# Side-chain swaps in an antibody Fv against a BrnT family toxin

Target, a bacterial BrnT family toxin: MARHENIIWDPIKAQSNVQKHGVTFEDARQMLLDPHGDELHLEIPDLTHSETEERWITIGPHPYQYARLLYVVWTEVIDNTTRIISARRATAQEIKAYVESFG

Starting Fv (numbered sequentially along each chain; H: marks heavy, L: light, and target residues carry no prefix): VH: QVQLQQPGAELVKPGASVKLSCKASGYTFPKHSINWVKQRPGQGLEWIGNILSIYDIINYNEKFKRKATLTVDTSSSTAYMQLSSLTSDDSAVYYCVRRPKLSYDTAYWGQGTLVTVSA VL: DIVMTQAAPSVSVTPGESVSISCRSSKSLDDFIGGLNFYWFLQRPGQSPQLLIYRISDRASGVPDRFSGSGSGTAFTLRISRVEAEDVGVYYCLQTADLSSTFGAGTKLELK

Co-folded model of the target and the binder:
């Protein structure tokens, strides 16, 4: 399945995301396109915002600093088109959950 | 298909060490944790520890930190547990287990290795 | 260390009736993923354990729908409806939070 076939974002939100979190949406895009994502991503629905739009969270390795985990919130706009909403580093609690998700 | 293969039995003397093997097949070995579980005859299950080799993460039950050492050989897709300073309390079945990830998965148990510590 | 308590060491049930098995944790197992850290296993006599339920309520492949799991926080329940002879064995809960794991002591299911 060609998920994330197209990845888009609001440039103003991308700039504010760097200011707030120090993470670029381009790095988030590269993480989502990781060819090993099927095995390395923890992907869950975003329950805090799913009532009005379907949002998803993907936690996985930073594309260039593979020991660092990113926490990327995104939504599907149309078939296989992904809009990045926010991106940040995973918290310590989220890193623990990510490691635990490997069984 | 996923399999975890363990030798059926090990007979060892008190005070010695034994290294138990768990050979994995049918999946990408470093990307799943291997857990080790002890069961003495007629008793319950005890978690010993786990190893996630893709990130070099090893966790131990405090009770077993000085008894068990977990390692892997990724080239042979084999997990190992060494038990040291064996006593009769170490006589048990030892299982290796791959627990499920979040999607369309189940747990895979080895058949267990019966370790018998006898003089 | 999280302690897992299965208060009943055994339960007896008439074939065809229902039974519930309880498990409590000493610390909340709530997580932002939803149920990541709680499992039920069955060990039938003479066999390796098998997974029944993961994520609190998700049945493992091949497990009949008469097995259901529920719970949150510190209290968890496995319900078995229409109990059959093949359900005899020891039921274990397992927590996997904080990069650690703890089994309950087990609850043996027996037929009356």
């Amino acid at each position: 399945m060609a998920r994330h076939e197209n990845i888009i974002w609001d440039p103003i939100k991308a700039q504010s995301n760097v200011q707030k979190h120090g993470v670029t949406f381009e790095d988030a895009r590269q993480m989502l396109l990781d060819p090993h994502g099927d095995e390395l991503h923890l992907e869950i629905p975003d329950l805090t915002h799913s009532e009005t739009e379907e949002r998803w969270i993907t936690i996985g390795p930073h594309p260039y600093q593979y020991a660092r985990l990113l926490y990327v919130v995104w939504t599907e706009v149309i078939d296989n088109t992904t809009r990045i909403i926010s991106a940040r580093r995973a918290t310590a609690q989220e890193i623990k959950a990510y490691v635990e998700s490997f069984g | 298909q996923v399999q975890l293969q363990q030798p059926g039995a090990e007979l060892v003397k008190p005070g010695a060490s034994v290294k138990l093997s768990c050979k994995a097949s049918g999946y990408t070995f470093p990307k799943h944790s291997i857990n080790w579980v002890k069961q003495r005859p007629g008793q319950g299950l005890e978690w010993i520890g786990n190893i996630l080799s893709i990130y070099d993460i090893i966790n131990y039950n405090e009770k077993f930190k000085r008894k068990a050492t977990l390692t892997v050989d990724t080239s042979s897709s084999t997990a190992y547990m060494q038990l040291s300073s064996l006593t009769s309390d170490d006589s048990a079945v030892y299982y290796c287990v791959r627990r499920p990830k979040l999607s369309y998965d189940t747990a895979y148990w080895g058949q267990g290795t019966l370790v018998t510590v006898s003089a | 260390d999280i302690v897992m308590t299965q208060a009943a060491p055994s339960v007896s049930v008439t074939p065809g009736e229902s039974v519930s098995i309880s498990c409590r944790s000493s610390k909340s197992l709530d997580d932002f993923i939803g149920g990541l850290n709680f499992y039920w296993f069955l060990q039938r006599p003479g066999q390796s354990p098998q997974l029944l339920i993961y994520r609190i309520s998700d049945r493992a492949s091949g497990v009949p729908d008469r097995f259901s799991g529920s719970g949150s926080g510190t209290a968890f329940t496995l319900r078995i409806s229409r109990v059959e002879a093949e359900d005899v064995g020891v039921y274990y809960c397992l927590q996997t939070a904080d990069l650690s794991s703890t089994f309950g002591a087990g609850t043996k299911l027996e037929l009356k």

All structures and changes in binding described here are computed predictions, not measurements.

## Variant 1: H:L52F

H:Leu52, in CDR-H2, rests against the target's Phe102. Were the binder to take on H:L52F, the predicted result would be a large loss of binding. No reliable pose emerges, so crowding by the larger ring is only a possible cause. The starting design remains the parent.

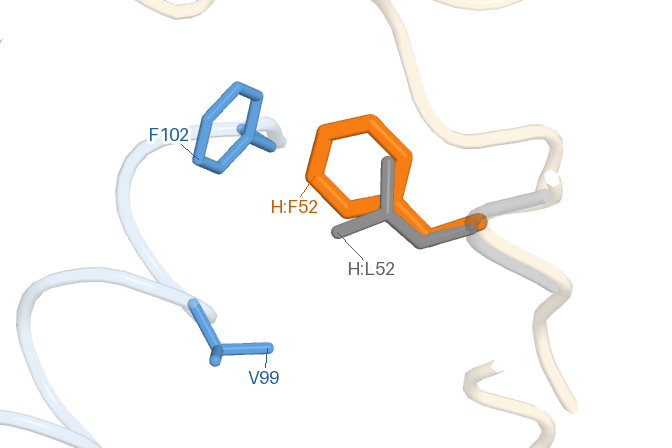
H:L52F overlaid on the parent's pose near Val99 and Phe102, with the old side chain gray, the new one orange and target residues blue. Dashes in these pictures mark polar contacts in a single prediction; the discussion ignores those that don't recur across predictions.

## Variant 2: H:S33D/H:I57L

H:Ser33 hydrogen-bonds to the backbone of Phe102 and Gly103, while H:Ile57 touches Val99. The pair of swaps is expected to leave the binder holding the target far less tightly. The complex cannot be modelled with confidence, and the parent stays. Aspartate may be repelled by the target's C-terminal carboxylate, but neither swap is tested alone.

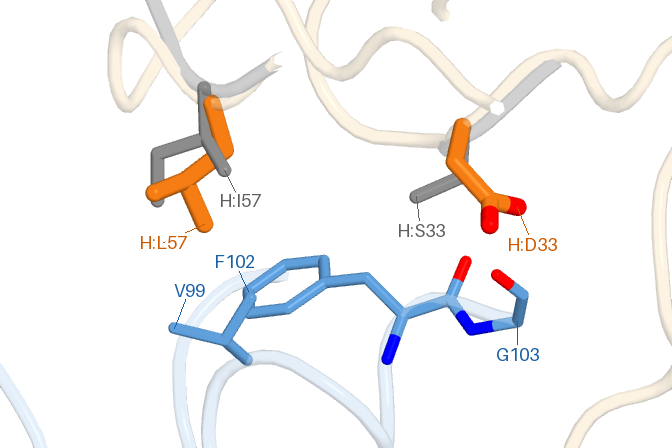
H:S33D/H:I57L overlaid on the parent's pose, with Val99, Phe102 and Gly103.

## Variant 3: L:L99I

L:Leu99, in CDR-L3, lies against Lys96, Val99 and Glu100 and makes a backbone hydrogen bond to Glu100. Predicted affinity after L:L99I is improved, and this variant becomes the parent.

The binder shifts, placing L:Ile99 against Ala92 and Gln93, earlier in the same helix. H:Trp47 now meets Lys96, H:Asn50 hydrogen-bonds to Glu100, and H:Leu52 reaches Tyr98. In exchange, H:Tyr55 leaves Tyr98 and H:Lys31 loses its packing against Glu39. Isoleucine branches closer to the backbone than leucine, and that shape may favor the new seating. Even a swap between isomers can rearrange the contacts of both chains.

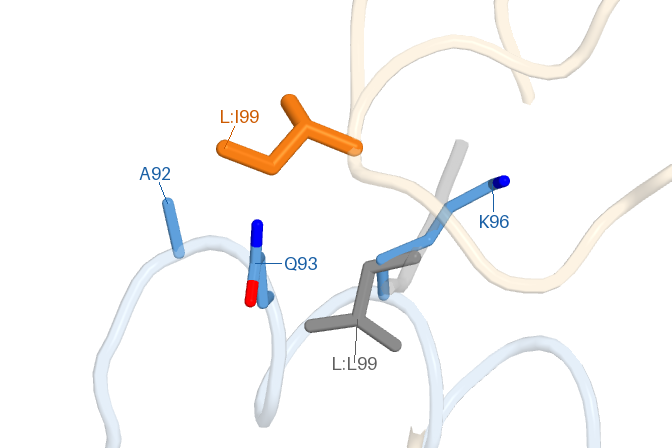
L:L99I with Ala92, Gln93 and Lys96, the old binder overlaid on the new pose.

## Variant 4: H:S33A/H:Y55R

In the new parent, H:Ser33 hydrogen-bonds to the Gly103 backbone, and H:Tyr55 lies against Leu40, Pro61 and Tyr66. Were the binder to adopt both swaps, the computed result would be better binding. Both are carried forward.

H:Arg55 keeps the tyrosine's three partners, adds Tyr98 and hydrogen-bonds to the Tyr66 backbone. H:Ala33 only grazes Val99, Phe102 and Gly103, while neighboring H:His32 gains a hydrogen bond to the Phe102 backbone. Arginine plausibly suits its patch by combining a long nonpolar stem with a tip that donates hydrogen bonds, though the gain belongs to the pair.

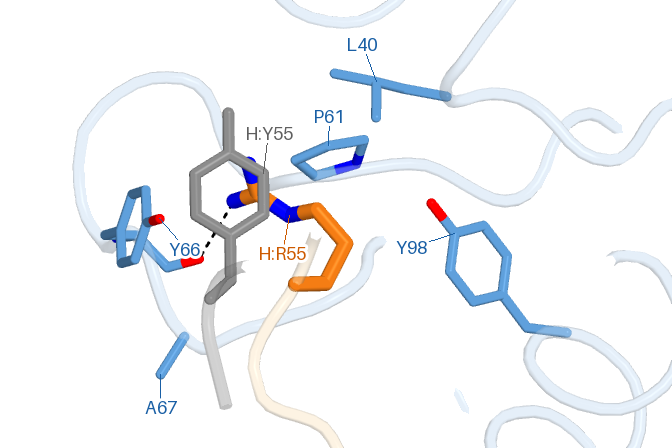
H:Y55R among Leu40, Pro61, Tyr66, Ala67 and Tyr98.

## Variant 5: H:K31H/L:A97F

H:Lys31 forms a salt bridge with Glu39, and L:Ala97 brushes Gln93. Together the swaps are predicted to leave the binder gripping far less tightly, so the parent stays.

H:His31 touches Glu39 without the salt bridge, and L:Phe97 meets Gln93 through packing and a backbone hydrogen bond. Elsewhere L:Phe32 gains Ile44 and Ile59, but H:Arg55 loses Tyr98 and L:Ile33 loses Glu94. These mixed changes do not explain so large a drop.

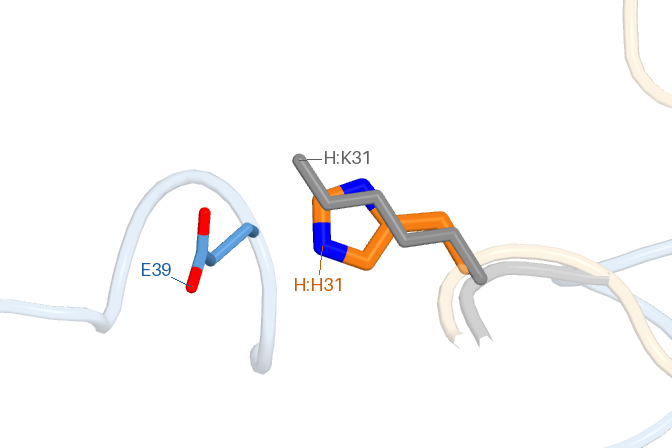
H:K31H beside Glu39.

## Variant 6: H:L52P

H:Leu52 sits against Val99 and Phe102 in this parent. Modelled affinity after H:L52P is greatly reduced, and the swap is dropped. No dependable pose is found. Proline shortens the side chain's reach and constrains the backbone, which may distort CDR-H2.

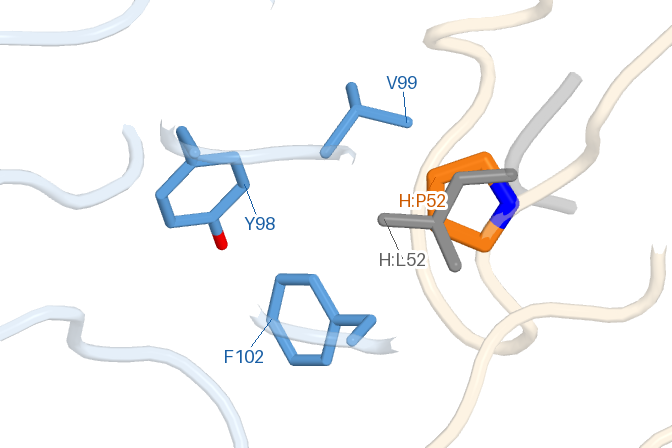
H:L52P near Tyr98, Val99 and Phe102.

## Variant 7: L:F32V/L:A97F

L:Phe32 leans on Gln93, which L:Ala97 scarcely reaches. If the binder took on both swaps, a large loss of binding would be expected. Neither is kept.

L:Val32 has no stable target contact, while L:Phe97 engages Gln93 as in variant 5. Appearing in both losses makes L:A97F suspect, but removing the ring of L:Phe32 could also be costly.

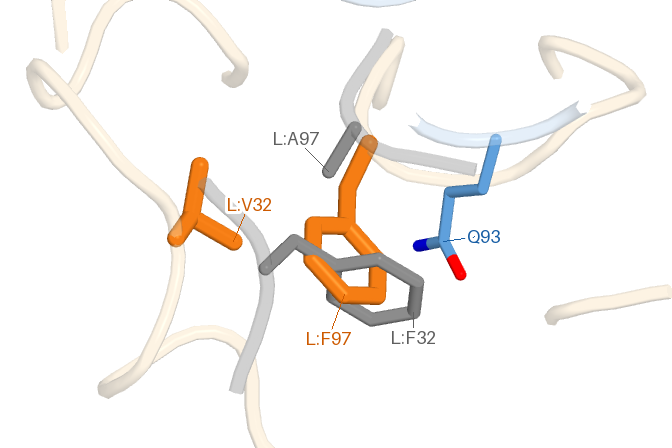
L:F32V/L:A97F around Gln93.

## Variant 8: H:K31Y

This swap replaces H:Lys31, the salt-bridge partner of Glu39. By prediction, H:K31Y leaves the binder holding the target about as tightly, and the parent is retained.

H:Tyr31 lies against Glu39 and H:Asn50 gains Val99. H:Arg55 loses Tyr98 and moves its hydrogen bond from the backbone of Tyr66 to that of His62. The salt bridge appears replaceable, perhaps because new packing compensates.

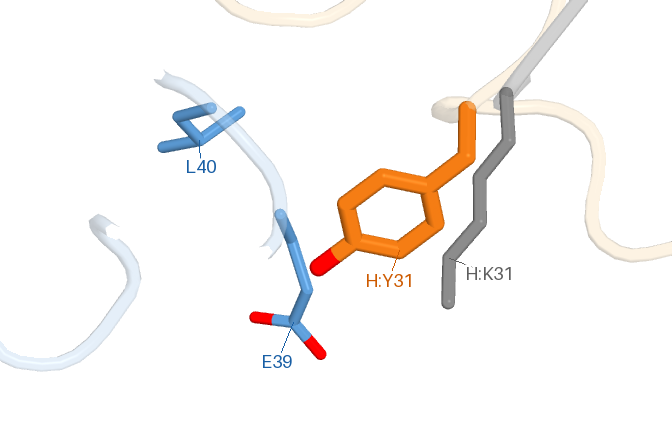
H:K31Y beside Glu39 and Leu40.

## Variant 9: L:I99L

L:Ile99 touches Ala92 and Gln93, and this swap restores the original leucine. Computed affinity after L:I99L is sharply reduced, so isoleucine stays.

The pose shifts and leucine returns to Lys96, Val99 and Glu100. H:Trp47 parts from Lys96, and H:Asn50 loses its bond to Glu100. This reversal of variant 3 supports the inference that side-chain shape here governs how the whole Fv sits.

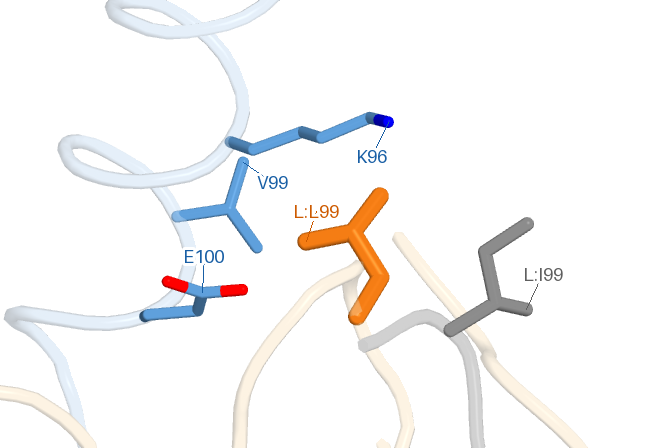
L:I99L with Lys96, Val99 and Glu100, the old binder overlaid on the new pose.

## Variant 10: H:P100I/L:T96F

H:Pro100, in CDR-H3, skims Gly103. L:Thr96 contacts Glu100 and makes a backbone hydrogen bond to Lys96. Were both swapped, the predicted result would be much weaker binding, and the parent stands. Without a trustworthy pose, an altered CDR-H3 shape and crowding by phenylalanine both remain guesses.

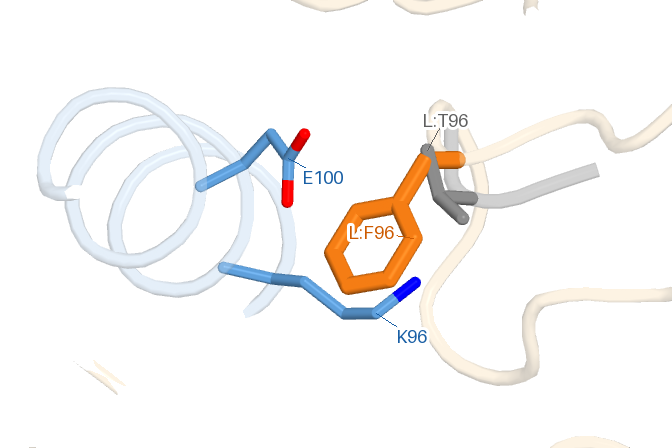
L:T96F near Lys96 and Glu100.

## Variant 11: H:L52V

Valine replaces H:Leu52, which spans Val99 and Phe102. H:L52V is expected to leave the binder attached far less tightly and is set aside.

H:Val52 reaches only Phe102, and the pose shifts, separating H:Trp47 from Lys96 and breaking the bond from H:Asn50 to Glu100. With phenylalanine and proline also disfavored, the site seems to need leucine's particular size and shape as well as its hydrophobicity.

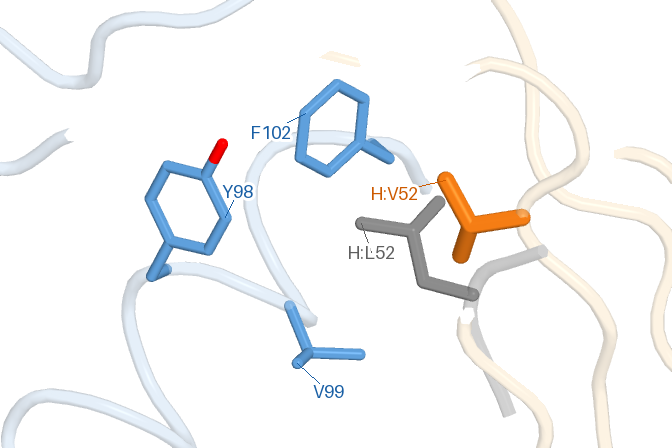
H:L52V near Tyr98, Val99 and Phe102.

## Variant 12: L:I99F

An aromatic ring replaces L:Ile99, which rests on Ala92 and Gln93. Predicted affinity after L:I99F is much lower, so the parent is unchanged. The binder cannot be placed reliably. The ring may be too bulky for the seating that isoleucine allows.

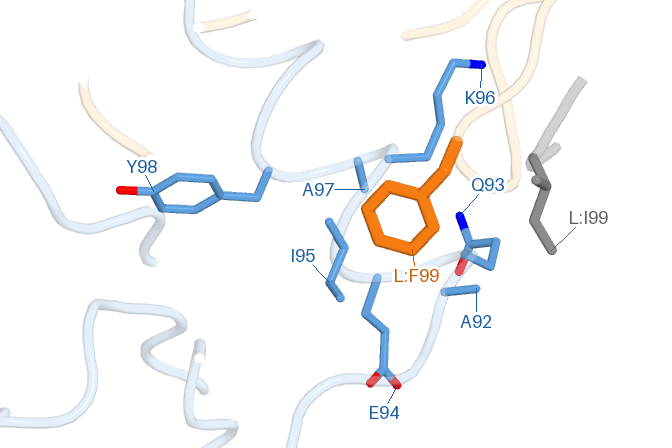
L:I99F overlaid on the parent's pose beside target residues Ala92 through Tyr98.

## Variant 13: H:I57V/L:T96V

H:Ile57 contacts Leu69, Tyr98 and Val99, while L:Thr96 engages Lys96 and Glu100. Were the binder to accept both valines, the modelled result would be a loss of binding. Neither is adopted.

L:Val96 preserves threonine's contacts, including the backbone hydrogen bond. H:Val57 keeps only Val99, and H:Arg55 loses Tyr98 and its bond to Tyr66. Shortening H:Ile57 by one carbon looks the likelier cause, although the swaps are not separated.

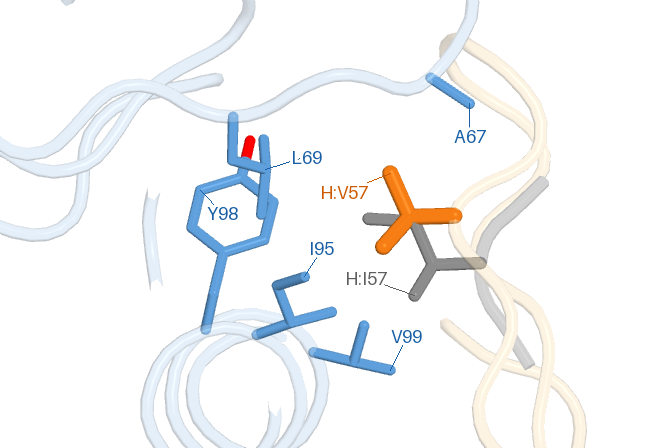
H:I57V among Ala67, Leu69, Ile95, Tyr98 and Val99.

## Variant 14: H:K101S/L:I99W

H:Lys101 lies against Phe102, and L:Ile99 against Ala92 and Gln93. These swaps are predicted to leave the binder holding on far less tightly, so both are discarded.

H:Ser101 still touches Phe102, but L:Trp99 settles on Ile95, Lys96 and Val99 in a shifted pose. Once more H:Trp47 loses Lys96 and H:Asn50 its bond to Glu100. The resemblance to variant 9 points toward the tryptophan without clearing the serine.

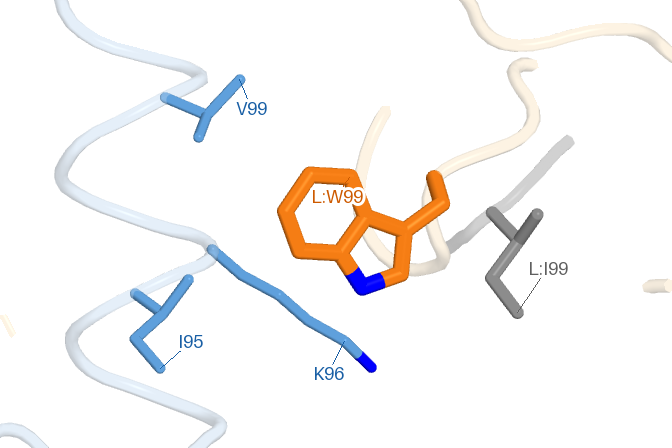
L:I99W with Ile95, Lys96 and Val99, the old binder overlaid on the new pose.

## Variant 15: H:R55Q/L:S101T

H:Arg55 touches Leu40, Pro61, Tyr66 and Tyr98 and bonds to the Tyr66 backbone. L:Ser101 hydrogen-bonds to Lys96. Computed affinity after both swaps is reduced, and the parent is kept.

Both hydrogen bonds survive, but H:Gln55 packs against only Pro61 and Tyr98, and L:Ile99 loses Gln93. Glutamine's shorter reach may be responsible, though a contribution from threonine cannot be excluded.

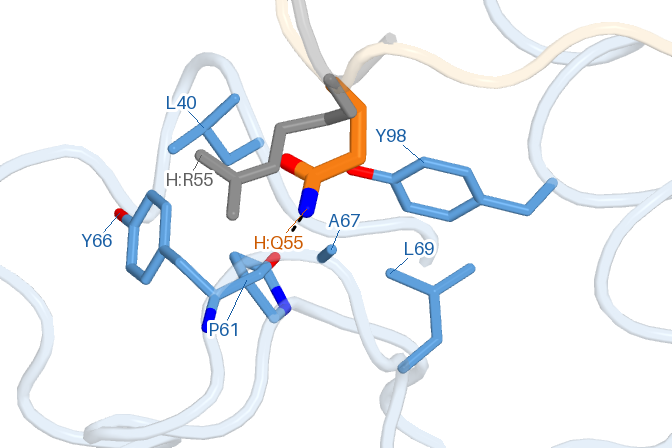
H:R55Q among Leu40, Pro61, Tyr66, Ala67, Leu69 and Tyr98.

## Variant 16: H:A33Y

H:Ala33 makes glancing contact with Val99, Phe102 and Gly103. Were the binder to take on H:A33Y, the expected result would be a large loss of binding, so alanine stays. No convincing pose is obtained. A lightly touching residue may still have little room to grow.

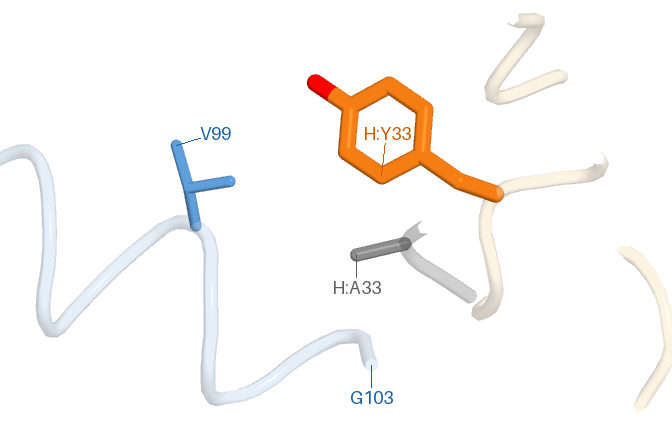
H:A33Y near Val99 and Gly103.

## What the target wants from a binder

The best design is variant 4, carrying H:S33A/H:Y55R/L:L99I. It is predicted to bind far better than the starting Fv, with moderate confidence in its modelled interface.

Final Fv: VH: QVQLQQPGAELVKPGASVKLSCKASGYTFPKHAINWVKQRPGQGLEWIGNILSIRDIINYNEKFKRKATLTVDTSSSTAYMQLSSLTSDDSAVYYCVRRPKLSYDTAYWGQGTLVTVSA VL: DIVMTQAAPSVSVTPGESVSISCRSSKSLDDFIGGLNFYWFLQRPGQSPQLLIYRISDRASGVPDRFSGSGSGTAFTLRISRVEAEDVGVYYCLQTADISSTFGAGTKLELK

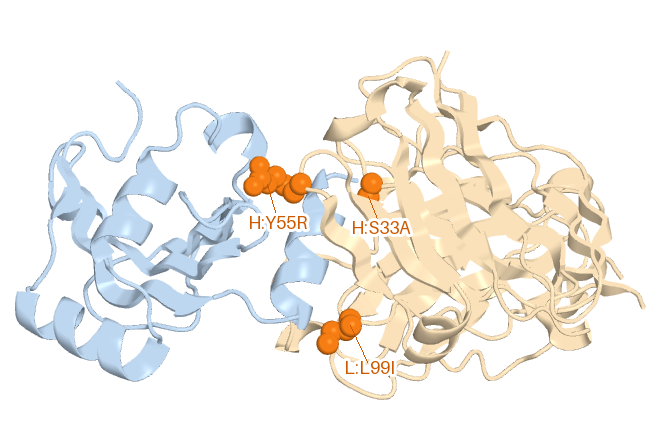
The final complex, with the target pale blue, the binder pale orange and the side chains of H:S33A/H:Y55R/L:L99I as orange spheres.

The predictions favor a binder seated along the target's C-terminal helix. The clearest preferences are for β-branched L:Ile99 at Ala92 and Gln93, and for H:Leu52 across Val99 and Phe102. In this pose, H:Trp47 and hydrogen bonds from CDR-L3 hold Lys96, while Glu100 takes a hydrogen bond from H:Asn50 and a salt bridge from H:Arg99.

Paired swaps suggest, less firmly, a long hydrogen-bond donor at H:55, isoleucine's nonpolar reach at H:57 and a small, uncharged residue at H:33. Position H:31 accepts either lysine or tyrosine against Glu39.

The predictions disfavor aromatic rings at H:33, H:52 and L:99, and possibly at L:96 and L:97. They also warn against assuming that similar aliphatic residues are interchangeable at H:52 or L:99, where a small change in shape can move the whole binder.